# Designing an antibody Fv against a DUF1858 domain-containing protein

Our target is a DUF1858 domain-containing protein from Eubacteriales.

Target sequence: MKTLRMNQTVYEATEKYPELIHIIAGWGYPQIRNSYLRRLMGSRYTIGEAISQLDLDKSAIIESLKRNGFEIINDPKPKYKN

Starting Fv, numbered sequentially along each chain: VH: QVQLQESGPGLVKPSETLSLTCTVSGFSVSDHYWHWVRQAPGKGLEWLGVIYNDEIINYNTPFTSRLTISVDTSKNQFSLKLSSVTAADTAVYYCARDDDFAYDHWGQGTLVTVSS VL: EIVLTQSPDFQSVTPKEKVTITCRASQSILGFLHWYQQKPDQSPKLLIKHTNELHSGIPSRFSGSGSGTDFTLTINSLEAEDAATYYCQQVGSLPLTFGQGTKLEIK

Folding the sequences together gives this model.
Amino acid sequence: MKTLRMNQTVYEATEKYPELIHIIAGWGYPQIRNSYLRRLMGSRYTIGEAISQLDLDKSAIIESLKRNGFEIINDPKPKYKN
Amino acid sequence: QVQLQESGPGLVKPSETLSLTCTVSGFSVSDHYWHWVRQAPGKGLEWLGVIYNDEIINYNTPFTSRLTISVDTSKNQFSLKLSSVTAADTAVYYCARDDDFAYDHWGQGTLVTVSS
Amino acid sequence: EIVLTQSPDFQSVTPKEKVTITCRASQSILGFLHWYQQKPDQSPKLLIKHTNELHSGIPSRFSGSGSGTDFTLTINSLEAEDAATYYCQQVGSLPLTFGQGTKLEIK
């Protein structure tokens, strides 16, 4: 079973599930295929924030992830201090 | 305190290979992205490429056939080789440390002149 | 390739005045833009990373703003030591690119 949290960083998610690289590239950010740019995006955005920054339909993206075998866990956490 | 120092010949003949070394002190070469950047006299900055822990090398597109960036962890150095140089490759060459995707440390720069 | 266009190319400014420098990207780079200062015969120095994050040791008179394609570096109350060339850099797409530079001189 593959699980994703919307508050999980893009870096954490793509390191755990490399197939997400191809899926996220299909969202309109092909730069994710480059490891340098992937670490940049992954260090500064969660999955939820990436969907928002790319101006994507959240419901459509969640359904696409479910079709790709991911269970989506929406468990927002308080912001951490530095 | 991180310090970077470029070294290599200041004069290179056309068609030969430009070879530079960046010596890193105060930090391990293995733990960051490292970049080469150059600046032709009176011109702006031009990114050449990046290396990470000898695993990932990305080069600026015009240089992919001529440029090699490598790491020597035993000497705590990384290097640049640019083959088949012309006068257009005359520039000050900088090595730089990538921290949080910005260059927080730069070498002093070394001028390389391509001339007969 | 993302082109960064700075404005102005050159500005002569009076000390203690506010200076703004713009950087426009040919495509969105989100907030992945940095500012560097370069004095004659010196290496560039990082001022601001990721649009608005002031680098350690940089005076608070420097600030940055913007997003997407339009970015601004602001110097509040210019000092004589701020005479330099300023470059923006984008890291949102490869190849990494710099703006053409903005030279500030002191009147």

Every structure and binding effect we discuss is inferred by computation rather than observed.

## Mutant 1: VH N58D

We begin in CDR-H2, where VH Asn58 only grazes the target's Asn34. For the N58D variant, the predicted binding affinity holds steady. The aspartate finds no lasting partner, so this position probably contributes little. We keep the starting design.

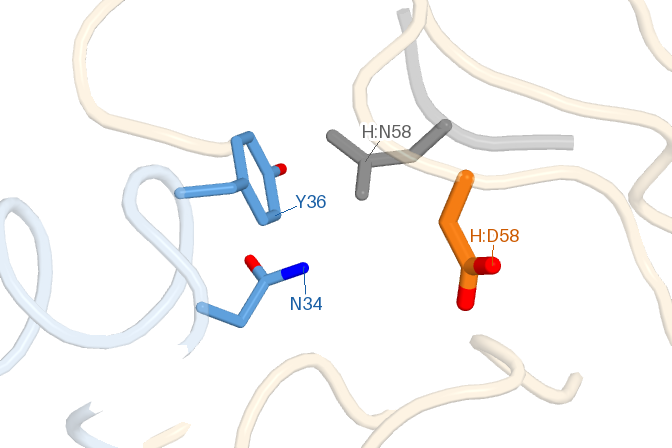
VH N58D, with the old side chain in gray, the new one in orange, and target Asn34 and Tyr36 in blue. Only one of the repeated predictions is pictured each time, with dashes for its possible hydrogen bonds; the text follows the consensus of the predictions, so the two can differ.

## Mutant 2: VH Y52L

In the same loop, VH Tyr52 brushes target Arg39. For Y52L, predicted binding to the target is higher. The leucine makes no stable contact, but VH Asn58 gains a hydrogen bond to target Asn34, so the benefit may be indirect. This becomes the best design so far.

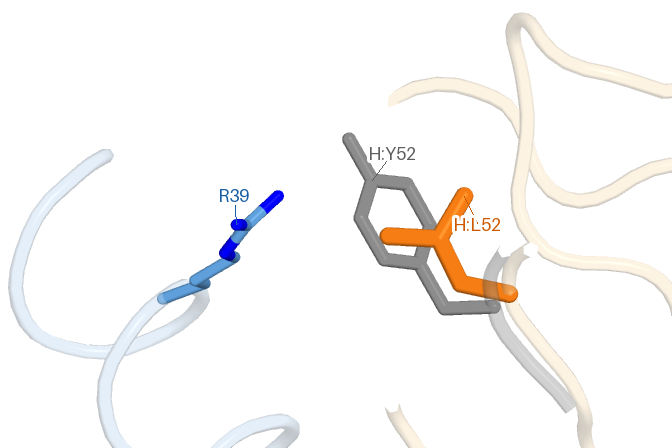
VH Y52L beside target Arg39.

## Mutant 3: VH I56N, VL G92N and VL L94F

VH Ile56 rests on target Ser35. In CDR-L3, VL Gly92 skims target Tyr29, Gln31, Leu37 and Leu40, while VL Leu94 lies against Asn34 and Leu37. The modelled interaction between the target and this variant benefits.

VL Asn92 hydrogen-bonds to target Tyr29, and VL Phe94 adds Tyr36 to the leucine's partners. Target Tyr36 also gains packing from VH Asp98 and loses it from VL Leu96, while VH Asn56 disengages. A closer CDR-L3 fit plausibly explains the gain, though we cannot credit one mutation. We carry all three forward.

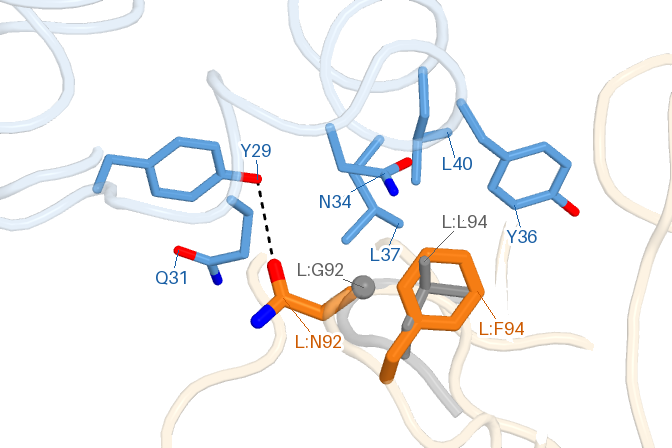
VL L94F and G92N with target Tyr29, Gln31, Asn34, Tyr36, Leu37 and Leu40.

## Mutant 4: VL G31A, F32E and F94H

In CDR-L1, VL Gly31 grazes target Tyr45, and VL Phe32 covers Leu40, Met41 and Tyr45. VL Phe94 meets target Asn34, Tyr36 and Leu37. The triple substitution sharply reduces predicted affinity for the target.

VL Glu32 forms a salt bridge with target Arg44 and a hydrogen bond to Tyr45, but gives up Leu40 and Met41. VL His94 keeps only target Asn34, and VL Ala31 changes little. Apparently the new polar bonds cannot repay the lost hydrophobic packing.

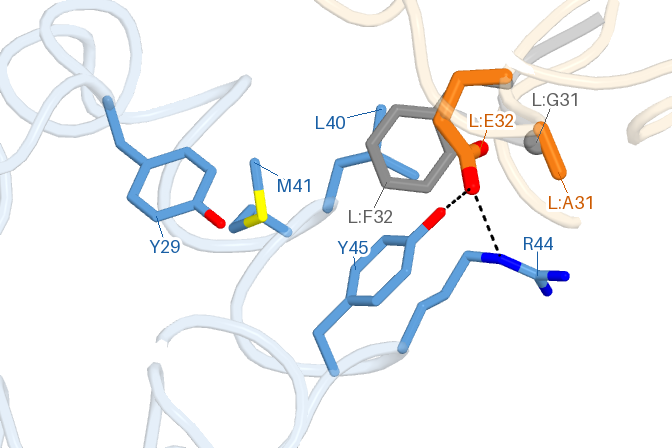
VL F32E and G31A with target Leu40, Met41, Arg44 and Tyr45.

## Mutant 5: VL F32Y, F94L and L96V

Back on mutant 3, we change the same two phenylalanines along with VL Leu96, which lightly touches target Tyr36. Swapping in these residues is expected to leave the Fv a much weaker binder.

VL Tyr32 loses target Leu40, VL Leu94 loses Asn34, and VL Val96 has no lasting contact. Several packing losses may add up, so we cannot blame the added hydroxyl alone.

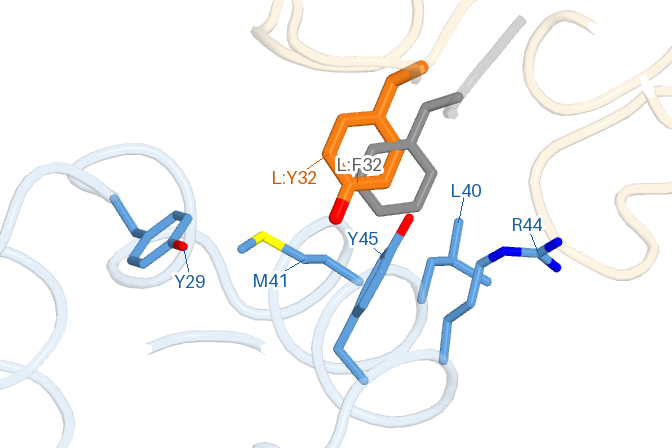
VL F32Y with target Leu40, Met41, Arg44 and Tyr45.

## Mutant 6: VL F32I

Now VL Phe32, the ring over target Leu40, Met41 and Tyr45, changes alone. For the F32I variant, the computed affinity declines steeply.

Isoleucine keeps target Leu40 and Tyr45 but misses Met41, and new packing between VL Val91 and target Tyr36 does not compensate. Being hydrophobic seems insufficient here: the ring's breadth and shape probably matter too.

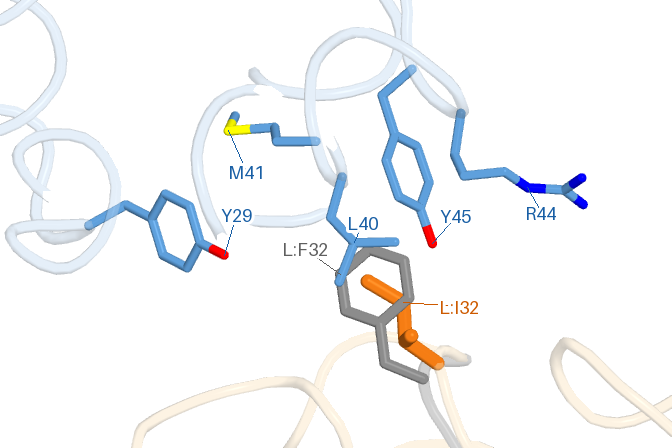
VL F32I with target Leu40, Met41, Arg44 and Tyr45.

## Mutant 7: VH D98L, VL F32W and VL V91Y

In CDR-H3, VH Asp98 hydrogen-bonds to target Tyr36 and leans against it. VL Val91 touches target Leu40, part of the patch under VL Phe32. For this combination, predicted binding is far lower.

No reliable bound arrangement emerges, so we have no contacts to explain it. Crowding by two larger side chains and loss of the hydrogen bond are only possibilities.

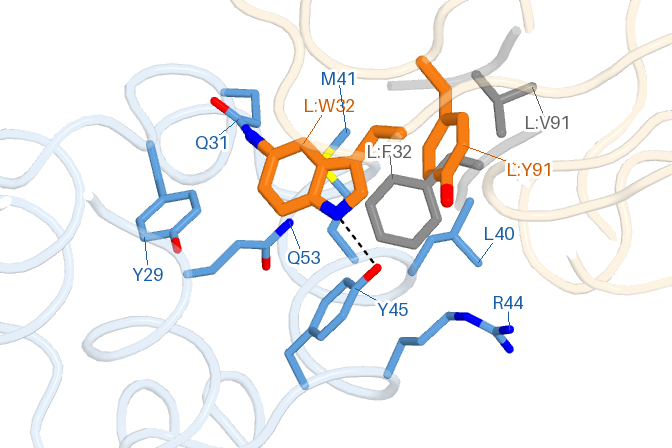
VL F32W and V91Y with target residues including Leu40, Met41 and Tyr45.

## Mutant 8: VL F32P

Here proline replaces VL Phe32 against target Leu40, Met41 and Tyr45. The modelled interaction with the F32P variant suffers badly.

Proline retains only target Leu40. Hydrogen bonds appear nearby, but VL Glu53 loses its salt bridge to target Arg44. Proline is probably too compact to cover the patch, and may also reshape the loop.

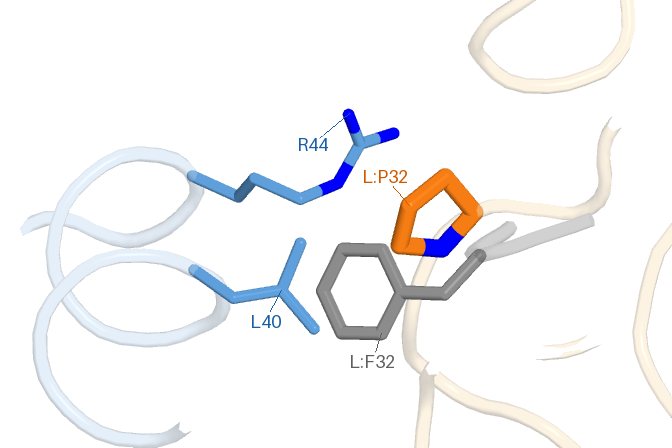
VL F32P with target Leu40 and Arg44, the old binder overlaid on the new pose.

## Mutant 9: VL F32E, V91W and S93H

VL Phe32 and VL Val91 share target Leu40, while VL Ser93 sits against target Gln31. This substitution of all three reduces predicted affinity.

VL Glu32 holds target Leu40 and Tyr45 and pairs with Arg44, but misses Met41. VL Trp91 packs against target Leu40 and Tyr36, hydrogen-bonding to the latter, while VL His93 makes only glancing contacts. Since VH His35 and VH Asp98 stop packing against that tyrosine, the tryptophan may merely trade old contacts for new.

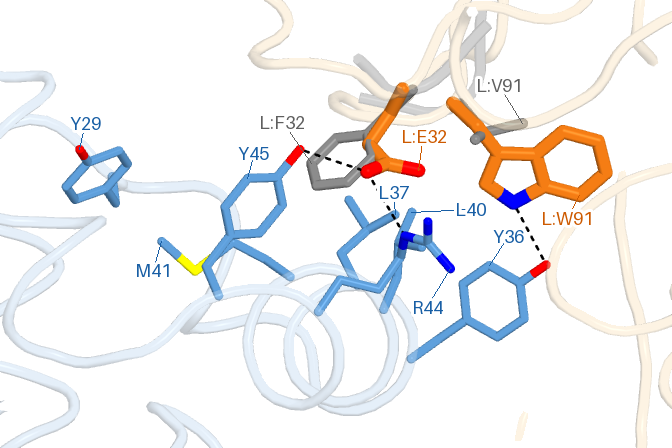
VL F32E and V91W with target Tyr36, Leu40, Met41, Arg44 and Tyr45.

## Mutant 10: VL L30F, F32P and S93G

VL Leu30 joins VL Phe32 on target Tyr45, and VL Ser93 meets target Gln31. Swapping in this trio is predicted to leave a much weaker binder.

VL Phe30 reaches target Met41, Tyr45 and Gln53, VL Pro32 touches Leu40 and Arg44, and VL Gly93 hardly engages. Both salt bridges to target Arg44 disappear. A ring at VL position 30 apparently cannot make up for these losses.

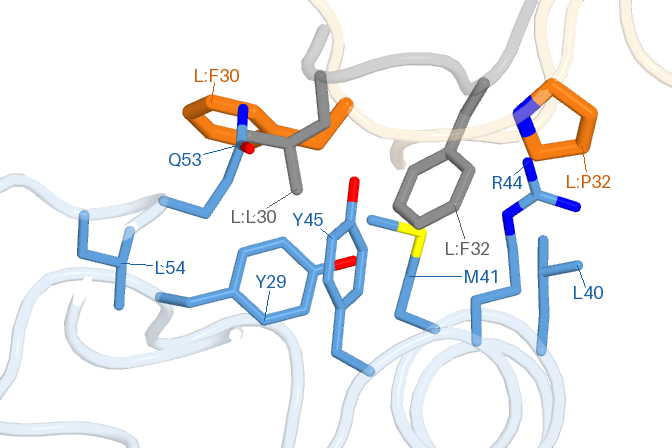
VL F32P and L30F with target Leu40, Met41, Arg44, Tyr45 and Gln53.

## Mutant 11: VL V91L, N92F and F94L

In CDR-L3, VL Val91 contacts target Leu40, VL Asn92 hydrogen-bonds to Tyr29, and VL Phe94 spans Asn34, Tyr36 and Leu37. For this variant, the predicted affinity declines.

VL Leu91 keeps target Leu40. VL Phe92 gains target Gln31 and Met41 but forfeits the Tyr29 bond, and VL Leu94 lets go of Tyr36. Either loss could be responsible.

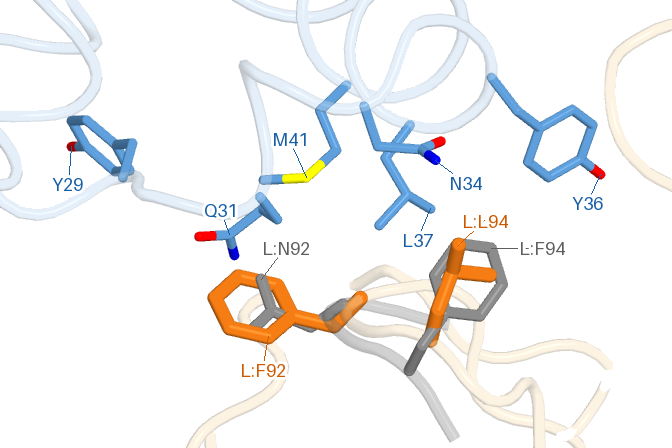
VL F94L and N92F with target Tyr29, Gln31, Asn34, Tyr36, Leu37 and Met41.

## Mutant 12: VL N92Y

This time we change only VL Asn92, the hydrogen-bond partner of target Tyr29. For N92Y, computed binding is lower. The new ring lies against target Tyr29 without that bond, suggesting that a small polar partner suits this spot better than bulk. Mutant 3 remains the best design so far.

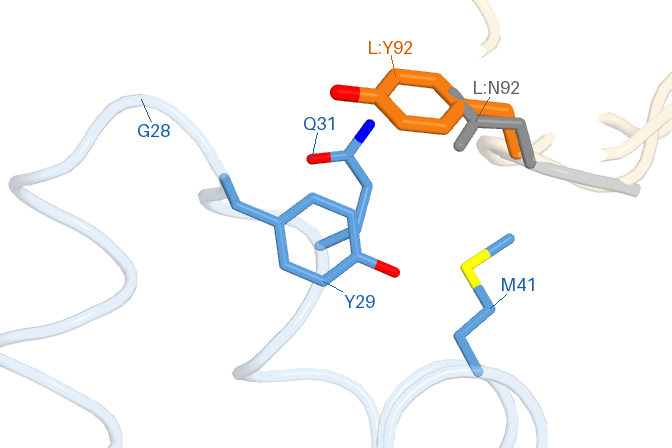
VL N92Y with target Gly28, Tyr29, Gln31 and Met41.

## Mutant 13: VH N58D, VL H50E and VL V91L

VH Asn58 has no stable contact at this stage. VL His50, in CDR-L2, lies against target Arg44, and VL Val91 against Leu40. The predicted interaction between the target and this variant benefits.

VL Glu50 keeps the packing and forms a salt bridge with target Arg44, while VL Glu53 loses its own. VH Asp100 adds a backbone hydrogen bond to that arginine, although the positive VL Lys49 now sits close by. VL Leu91 shifts to target Tyr36, and VH Asp58 stays unengaged. Better charge pairing is a plausible reason, but no mutant isolates it. We carry all three forward.

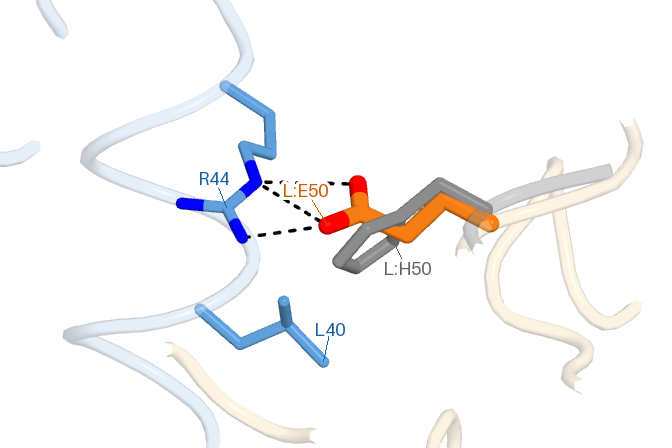
VL H50E with target Leu40 and Arg44.

## Mutant 14: VL L30F, F32D and N92A

VL Leu30 now touches target Tyr29 and Tyr45, VL Phe32 covers Leu40, Met41, Arg44 and Tyr45, and VL Asn92 bonds to Tyr29 and Gln31. The triple substitution greatly reduces modelled affinity.

VL Phe30 moves to target Met41 and Gln53, while VL Asp32 and VL Ala92 make only faint contacts. Losing the central packing and two hydrogen bonds together likely explains the drop.

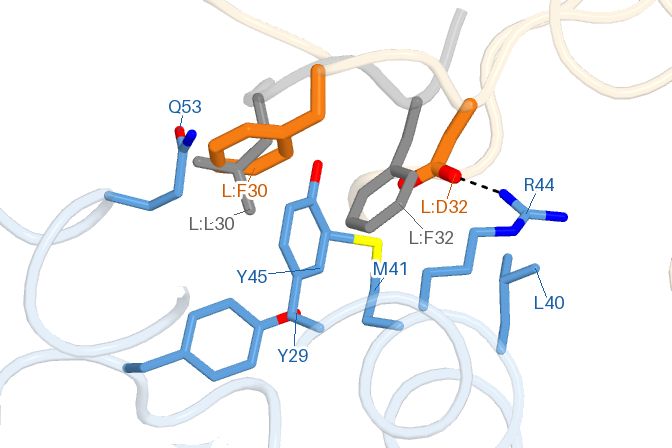
VL L30F and F32D with target Tyr29, Leu40, Met41, Arg44, Tyr45 and Gln53.

## Mutant 15: VH H35Q, VH F101I and VL G31D

VH His35 rests on target Tyr36, VH Phe101 spans Tyr36, Arg39 and Leu40, and VL Gly31 grazes Tyr45. Swapping in these residues is expected to leave a far weaker binder.

VH Gln35 hydrogen-bonds to target Tyr36, and VL Asp31 bonds to Arg44 and Tyr45. However, VH Ile101 scarcely reaches target Leu40, and VH Asp100 loses both links to Arg44. Again, added polar bonds seem a poor exchange for aromatic packing.

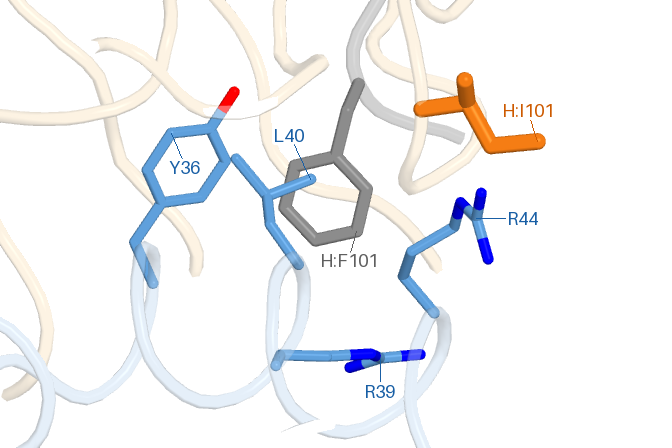
VH F101I with target Tyr36, Arg39, Leu40 and Arg44.

## Mutant 16: VL L30R

VL Leu30 lies against target Tyr29 and Tyr45. For the L30R variant, the predicted affinity declines.

Arginine keeps only target Tyr45. VL Asn92 loses its hydrogen bond to target Tyr29, and VH Asp100 its backbone bond to Arg44. A long, charged side chain may unsettle this aromatic edge of the site.

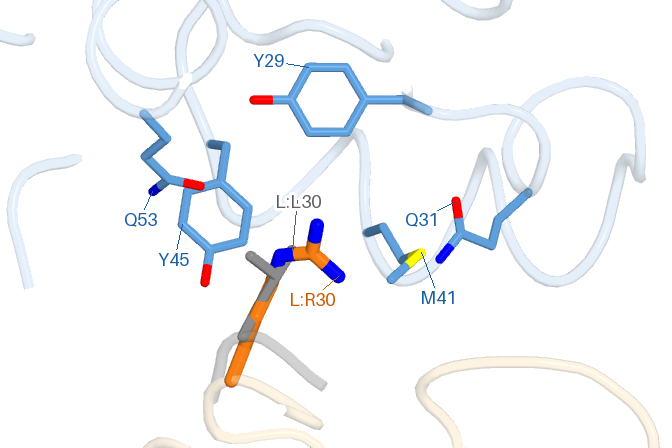
VL L30R with target Tyr29, Gln31, Met41, Tyr45 and Gln53.

## What this target wants from a binder

The best design overall is mutant 13, predicted to bind far better than the start. It carries VH Y52L, I56N and N58D, with VL H50E, V91L, G92N and L94F.

Final sequence: VH: QVQLQESGPGLVKPSETLSLTCTVSGFSVSDHYWHWVRQAPGKGLEWLGVILNDENIDYNTPFTSRLTISVDTSKNQFSLKLSSVTAADTAVYYCARDDDFAYDHWGQGTLVTVSS VL: EIVLTQSPDFQSVTPKEKVTITCRASQSILGFLHWYQQKPDQSPKLLIKETNELHSGIPSRFSGSGSGTDFTLTINSLEAEDAATYYCQQLNSFPLTFGQGTKLEIK

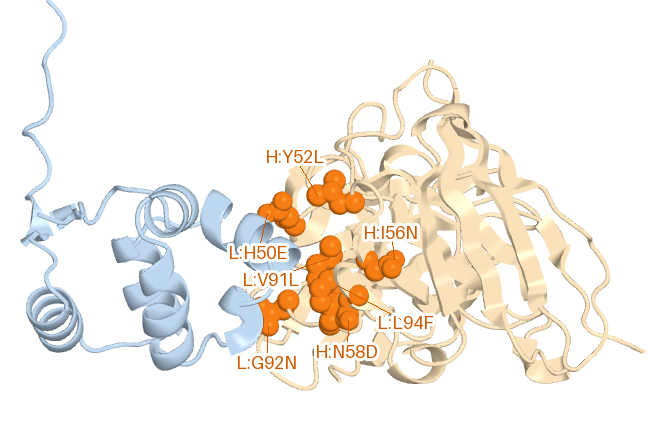
The final complex, with the target in pale blue, the binder in pale orange, and side chains that differ from the start as orange spheres.

The predictions most clearly favor phenylalanine at VL 32, covering target Leu40, Met41 and Tyr45. Every mutant replacing it fares worse, including two that change nothing else. With less direct evidence, they also favor VH Phe101 and VL Phe94 around target Tyr36, where VH Tyr33 and VH His35 add packing and VH Asp98 supplies a hydrogen bond.

Around this core, they favor acidic partners for target Arg44, here VH Asp100 and VL Glu50. Target Tyr29 appears best served by a hydrogen bond from VL Asn92 and hydrophobic contact from VL Leu30. They argue against aromatic bulk at VL 92, arginine at VL 30, and giving up the core phenylalanines in exchange for extra polar bonds.